# Mutating a minibinder against the sorting nexin-10 PX domain

The target was the PX domain of human sorting nexin-10.

Target sequence: FVSVWVRDPRIQKEDFWHSYIDYEICIHTNSMCFTMKTSCVRRRYREFVWLRQRLQSNALLVQLPELPSKNLFFNMNNRQHVDQRRQGLEDFLRKVLQNALLLSDSSLHLFLQSHLNS

Starting binder: MSEETRRLYAVIARAMLRTPPGELPPGADVKREARRRGVSDATINGAVITVDDVKELVRRLRQ

Computed backbone of the complex, before any changes:
Amino acid sequence: FVSVWVRDPRIQKEDFWHSYIDYEICIHTNSMCFTMKTSCVRRRYREFVWLRQRLQSNALLVQLPELPSKNLFFNMNNRQHVDQRRQGLEDFLRKVLQNALLLSDSSLHLFLQSHLNS
Amino acid sequence: MSEETRRLYAVIARAMLRTPPGELPPGADVKREARRRGVSDATINGAVITVDDVKELVRRLRQ
Repeated sequence: FVSVWVRDPRIQKEDFWHSYIDYEICIHTNSMCFTMKTSCVRRRYREFVWLRQRLQSNALLVQLPELPSKNLFFNMNNRQHVDQRRQGLEDFLRKVLQNALLLSDSSLHLFLQSHLNS
Repeated sequence: MSEETRRLYAVIARAMLRTPPGELPPGADVKREARRRGVSDATINGAVITVDDVKELVRRLRQ
């Protein structure tokens, strides 16, 4: 099994004019596909987009789950907007991790267990 | 909204009105002016400024 949580949204300030949200992504697993049974990393929305693109390029015949849309009205100061996106990102990862064809993908392992930042 | 935050937004609004449409004033210039007006570094560095909030502020000031 692989259990995943997307939690603890935080606003990160890149500079005076630019901010983004990152999220804590934790997994707990007994799967032999993963080196660590438990791990947590922080990722931003753009990194989920990167992951989905990588998964699709590596598995052309697999229909991937959708990401929550990049809504023009998304407001990072709006708790409802942030929680809706957080939940959608969690649902995306849960669906990805239920697909055995995707569990060996190296980009997925990099995303979930590498401490590389965007 | 705190008084320092209000003061910061006033600095932002004035800087935006002097800046050509479609451009942003340099963040360093805005921070320098905010400090001169008595806004703490904690308020300046902690403020989360969204494009939508700034656009709405400028729209109201140009009416």

All structures and effects on binding described here were computed, not measured.

## 1. Threonine 50 to asparagine

Binder Thr50 sat in a loop and had no assignable partners, since the starting design could not be placed reliably on the target. The predicted effect of asparagine was positive, and the mutation was kept. Asn50 made no lasting contact, so the contacts did not explain the gain.

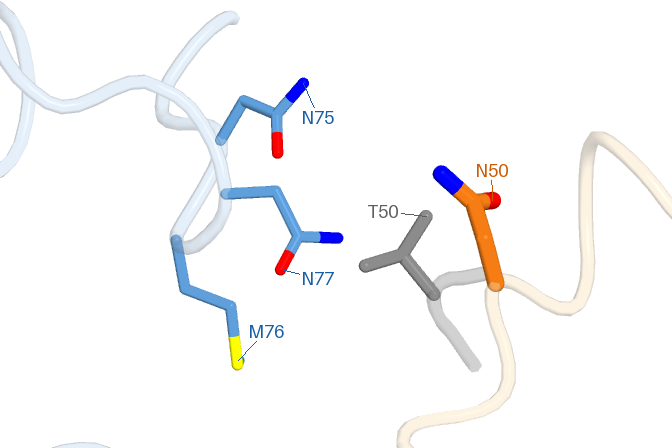
Threonine 50 (gray) to asparagine (orange), with target Asn75, Met76 and Asn77 in blue. Here and below, any dashes link polar atoms that lie close in one sampled model; the text counts only contacts that most of the models share.

## 2. Tyrosine 9 to phenylalanine

Tyr9, in the binder's first helix, had no consistent partner. Removing its hydroxyl had a large positive predicted effect, and this mutant became the best design so far. The binder shifted, setting Phe9 against target Phe73. Binder Met1, Thr5 and Met16 gained contacts with target Phe73, Asn75 and Trp17, respectively. A purely nonpolar ring probably suited this aromatic neighbour, where a hydroxyl could be costly to bury.

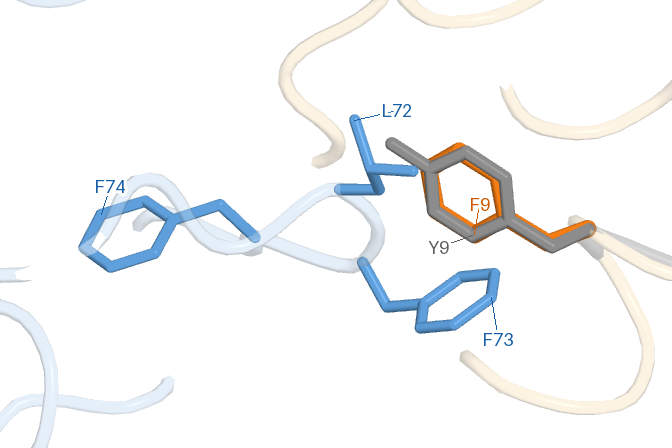
Tyrosine 9 to phenylalanine, with the old binder laid onto the new pose, beside target Leu72, Phe73 and Phe74.

## 3. Glycine 27 to proline

Gly27, in binder helix 2, only grazed target Phe16 and Trp17. The predicted effect was neutral, and the mutant was set aside. Pro27 rested on target Phe16 while binder Ile12 left that ring, so the exchange may have been even.

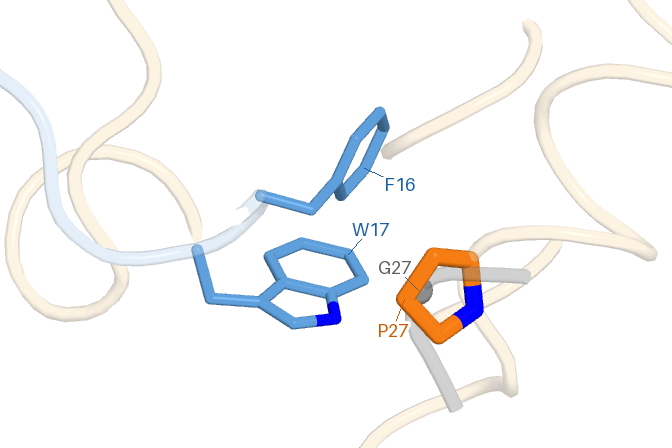
Glycine 27 to proline, with target Phe16 and Trp17.

## 4. Phenylalanine 9 to alanine, glycine 46 to alanine, isoleucine 49 to phenylalanine

Binder Phe9 lay against target Phe73, and Gly46, in helix 3, shared a backbone hydrogen bond with target Met76. Ile49, in the following binder loop, touched target Phe16 and Trp17 and bonded through its backbone to target Ser19. Together the mutations had a strongly negative predicted effect and were dropped.

Both alanines retained the old partners, while Phe49 added target Phe73 but lost the bonding to Ser19. Binder Ala42 and Thr43 also lost their hydrogen bonds to target Asn77 and Asn75. Disturbed backbone bonding was a plausible cause, though no single mutation could be blamed.

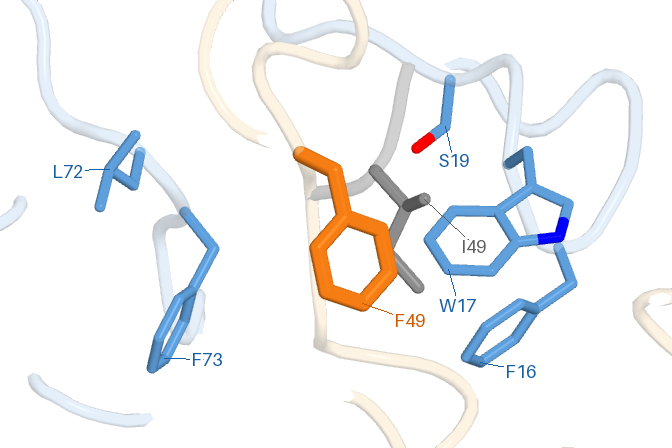
Isoleucine 49 to phenylalanine, with target Phe16, Trp17, Ser19, Leu72 and Phe73.

## 5. Isoleucine 44 to leucine, isoleucine 49 to phenylalanine, leucine 57 to alanine

In the binder, Ile44 of helix 3 brushed target Lys13 and Phe16, Ile49 held target Phe16, Trp17 and Ser19, and Leu57 of helix 4 leaned on target Phe73. The prediction was negative, so none of these mutations was kept. Leu44 stayed peripheral, Ala57 fell out of steady contact, and Phe49 again traded target Ser19 for Phe73. Either the lost bonding or the lost leucine packing could have been responsible.

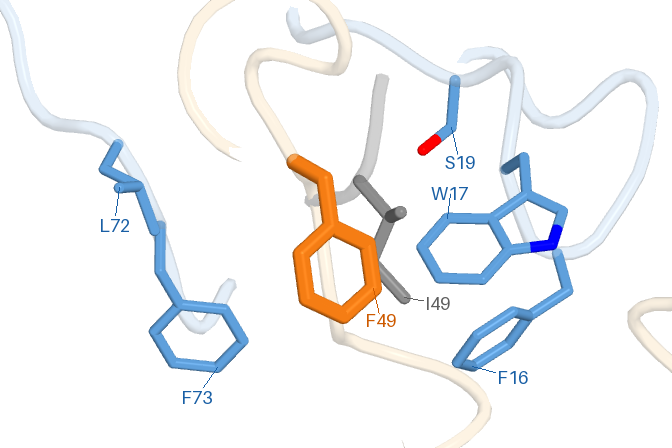
Isoleucine 49 to phenylalanine in this mutant, among target Phe16, Trp17, Ser19, Leu72 and Phe73.

## 6. Leucine 17 to alanine, glutamate 23 to arginine, glycine 27 to proline

Binder Leu17, in helix 1, and Glu23, in the next loop, had no stable partners, while Gly27 skimmed target Phe16 and Trp17. A slightly positive predicted effect made this the best design so far, and all three mutations were carried forward. Pro27 again settled on target Phe16, but neither Ala17 nor Arg23 engaged the target. Since proline alone had been neutral, the contacts left this small gain unexplained.

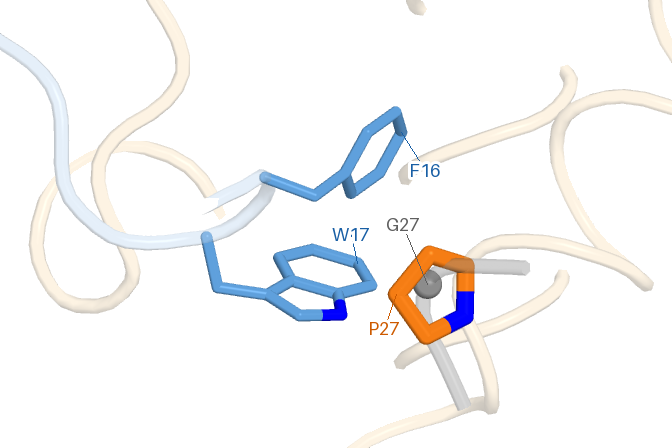
Glycine 27 to proline in this mutant, beside target Phe16 and Trp17.

## 7. Asparagine 50 to serine

Binder Asn50 now lay at the fringe of target Trp17, Ser19 and Arg44. Serine was essentially neutral in its predicted effect, so asparagine stayed. Ser50 made only glancing contact with target Trp17 and Ser19, suggesting that neither side chain contributed much directly.

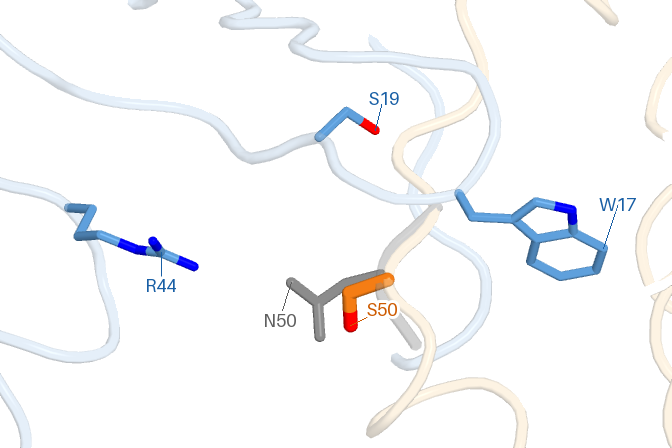
Asparagine 50 to serine, with target Trp17, Ser19 and Arg44.

## 8. Phenylalanine 9 to methionine

The ring of binder Phe9 rested on target Phe73. With methionine, the predicted effect was strongly negative, and phenylalanine was retained. Met9 spread across target Phe73, Phe74 and Asn75, but binder helix 3 lost backbone hydrogen bonds to target Asn75, Met76 and Asn77. The rigid ring probably positioned the binder in a way that a flexible chain could not.

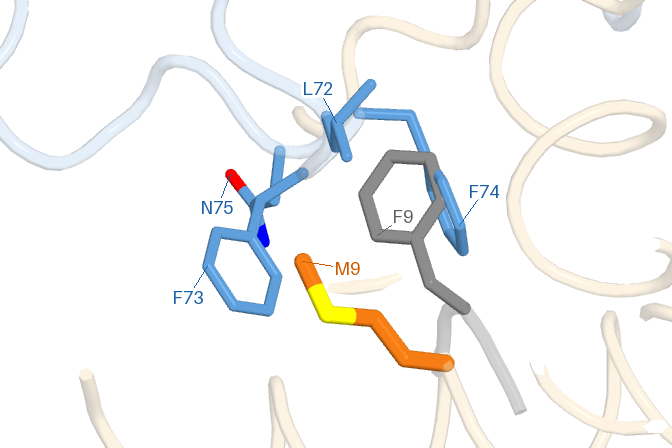
Phenylalanine 9 to methionine, with target Leu72, Phe73, Phe74 and Asn75.

## 9. Lysine 31 to phenylalanine, threonine 43 to serine, glycine 46 to tyrosine

Lys31, in binder helix 2, lay against target Phe16, while the backbones of binder Thr43 and Gly46 bonded to target Asn75 and Met76. This mutant was discarded after a large negative predicted effect. It could no longer be placed reliably on the target. Tyrosine may have crowded the close backbone approach at position 46, but its role was not isolated.

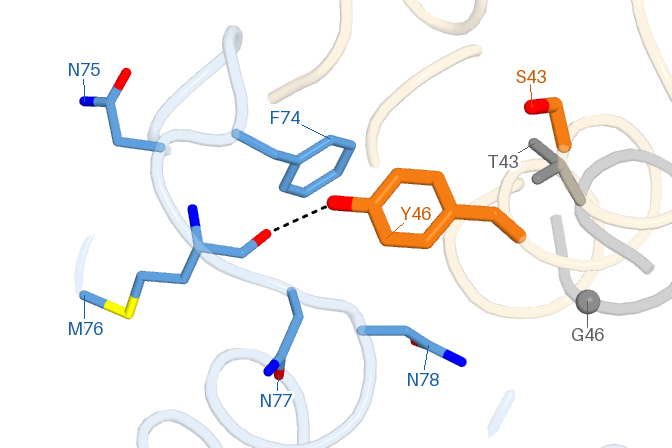
Glycine 46 to tyrosine and threonine 43 to serine, with the target loop from Phe74 to Asn78.

## 10. Isoleucine 49 to valine

Binder Ile49 combined packing against target Phe16 and Trp17 with backbone bonding to Ser19. The predicted effect of shortening it was probably negative, and isoleucine stayed. Val49 kept the aromatic partners and the backbone pairing, but part of the bonding to target Ser19 disappeared, as did the bond from binder Thr5 to target Asn75. The extra carbon may have helped seat the loop.

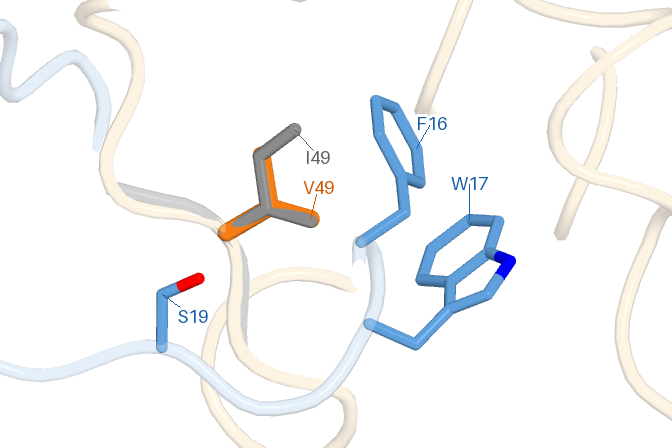
Isoleucine 49 to valine, with target Phe16, Trp17 and Ser19.

## 11. Leucine 24 to methionine

Leu24, in the loop after binder helix 1, nestled against target Trp17. Methionine produced a strongly negative predicted effect and was rejected. Met24 still touched that tryptophan, yet binder Met1 and Phe9 moved from target Phe73 to Met76. Leucine's branched shape may have helped set the orientation of the whole binder.

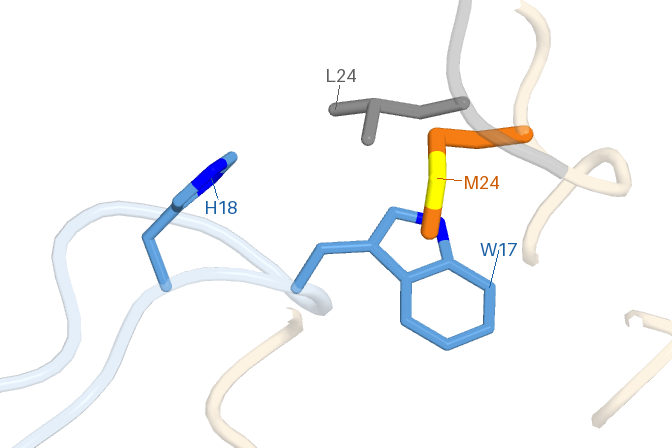
Leucine 24 to methionine, with target Trp17 and His18.

## 12. Valine 48 to proline

Binder loop residue Val48 sat among target Ile11, Tyr20, Ile21 and Phe74, and paired with the backbone of Phe74. The predicted effect was large and negative, so valine remained. The binder shifted, Pro48 touched only target Ile11 and Met76, and binder Phe9 left target Phe73. Proline lacks an amide hydrogen and restricts the backbone, which likely undid both the pairing and the fit.

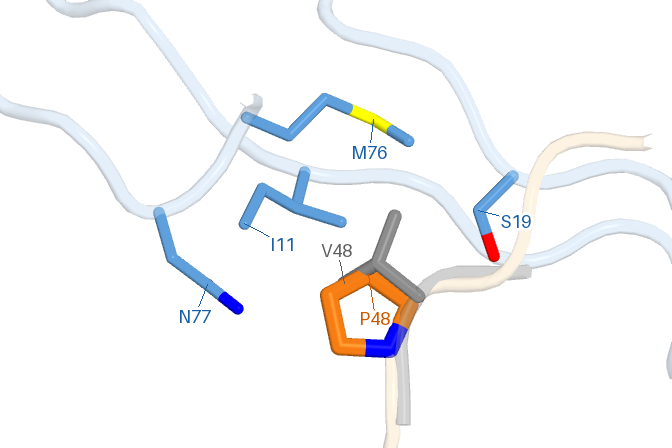
Valine 48 to proline, with the old binder laid onto the new pose, near target Ile11, Ser19, Met76 and Asn77.

## 13. Glycine 46 to leucine, alanine 47 to glutamate, valine 51 to isoleucine

Binder Gly46 paired with the backbone of target Met76, and the adjoining loop residue Ala47 lightly touched target Ile11, Lys13, Ser19, Phe74 and Asn75. Val51, in binder helix 4, lay against target Trp17 and His18 and bonded to the Trp17 backbone. The combination came out strongly negative in the prediction and was not adopted.

Leu46 and Glu47 bonded to target Asn77, but the Met76 pairing was gone, and Ile51 kept target Trp17 while losing His18. Added bulk at binder positions 46 and 47 may have disturbed the fit, although the mutations could not be separated.

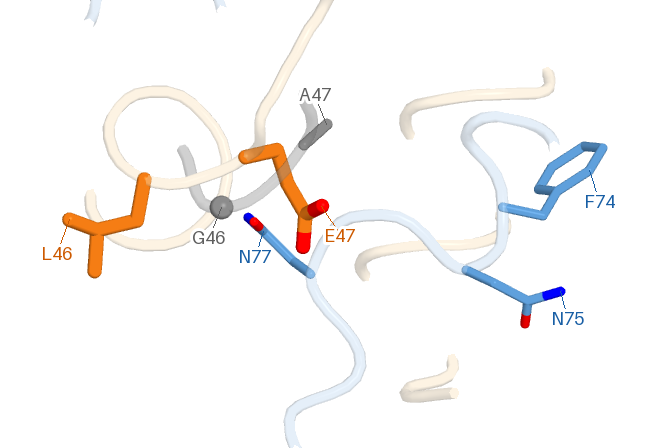
Alanine 47 to glutamate and glycine 46 to leucine, with target Phe74, Asn75 and Asn77.

## 14. Valine 48 to phenylalanine

Binder Val48 occupied the nonpolar patch formed by target Ile11, Tyr20, Ile21 and Phe74. Enlarging it had a negative predicted effect, leaving the best design so far unchanged. Phe48 reached further, to target Ser19, Phe73, Asn75 and Met76, but lost its packing and backbone bond with Phe74. Binder Phe9 also slipped from target Phe73 to Phe74. The ring was probably too large to let the backbones pair.

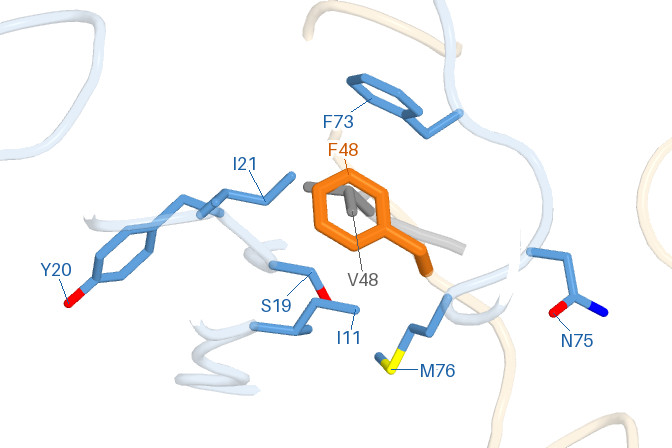
Valine 48 to phenylalanine, with target Ile11, Ser19, Tyr20, Ile21, Phe73, Asn75 and Met76.

## 15. Alanine 47 to phenylalanine

Binder Ala47 made only faint contact with target Ile11, Lys13, Ser19, Phe74 and Asn75. Here the predicted effect was strongly negative, and alanine was kept. Phe47 pressed against target Phe73, Phe74 and Asn75, while binder Val48 lost its packing with Phe74, and binder Thr5 and Thr43 lost their bonds to Asn75. The new ring apparently competed for a surface that other binder residues already used.

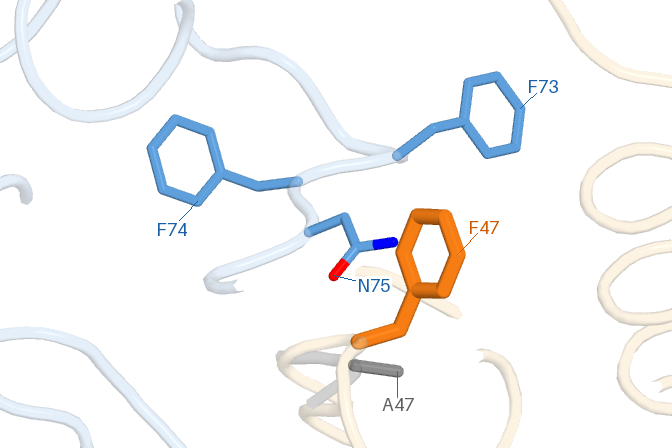
Alanine 47 to phenylalanine, with target Phe73, Phe74 and Asn75.

## The final design and what this target wants

The best design overall was mutant 6, carrying tyrosine 9 to phenylalanine, leucine 17 to alanine, glutamate 23 to arginine, glycine 27 to proline and threonine 50 to asparagine. Relative to the start, the predicted effect was strongly positive, with moderate confidence in the modelled interface.

Final binder: MSEETRRLFAVIARAMARTPPGRLPPPADVKREARRRGVSDATINGAVINVDDVKELVRRLRQ

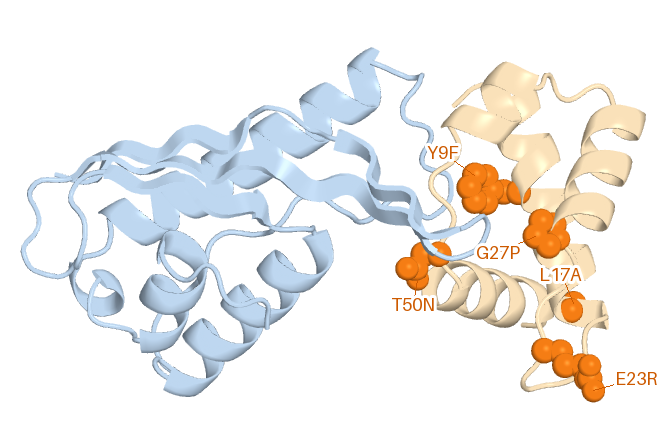
The final complex, with the target pale blue, the binder pale orange and the side chains that differ from the start as orange spheres.

The predictions favored nonpolar packing around the target's aromatic loop residues. Target Phe73 was met by binder Met1, Leu57 and Phe9, where phenylalanine clearly outdid tyrosine and methionine. Target Phe16 and Trp17 were covered by a cluster including binder Met16, Leu24, Pro27, Ile49 and Val51. There, leucine was strongly preferred to methionine at 24, and isoleucine probably to valine at 49.

They also favored close backbone pairing, from binder Gly46, Val48, Ile49 and Val51 to target Met76, Phe74, Ser19 and Trp17, respectively. That went with a small residue at 47 and a compact, branched one at 48. Glycine looked safest at 46, though it was only replaced in combinations, while position 50 accepted asparagine or serine. The changes to avoid were proline at 48 and aromatic bulk at 47 or 48, and possibly at 46 and 49. Side chains that touched more of the target repeatedly lowered predicted binding when existing hydrogen bonds were lost in exchange.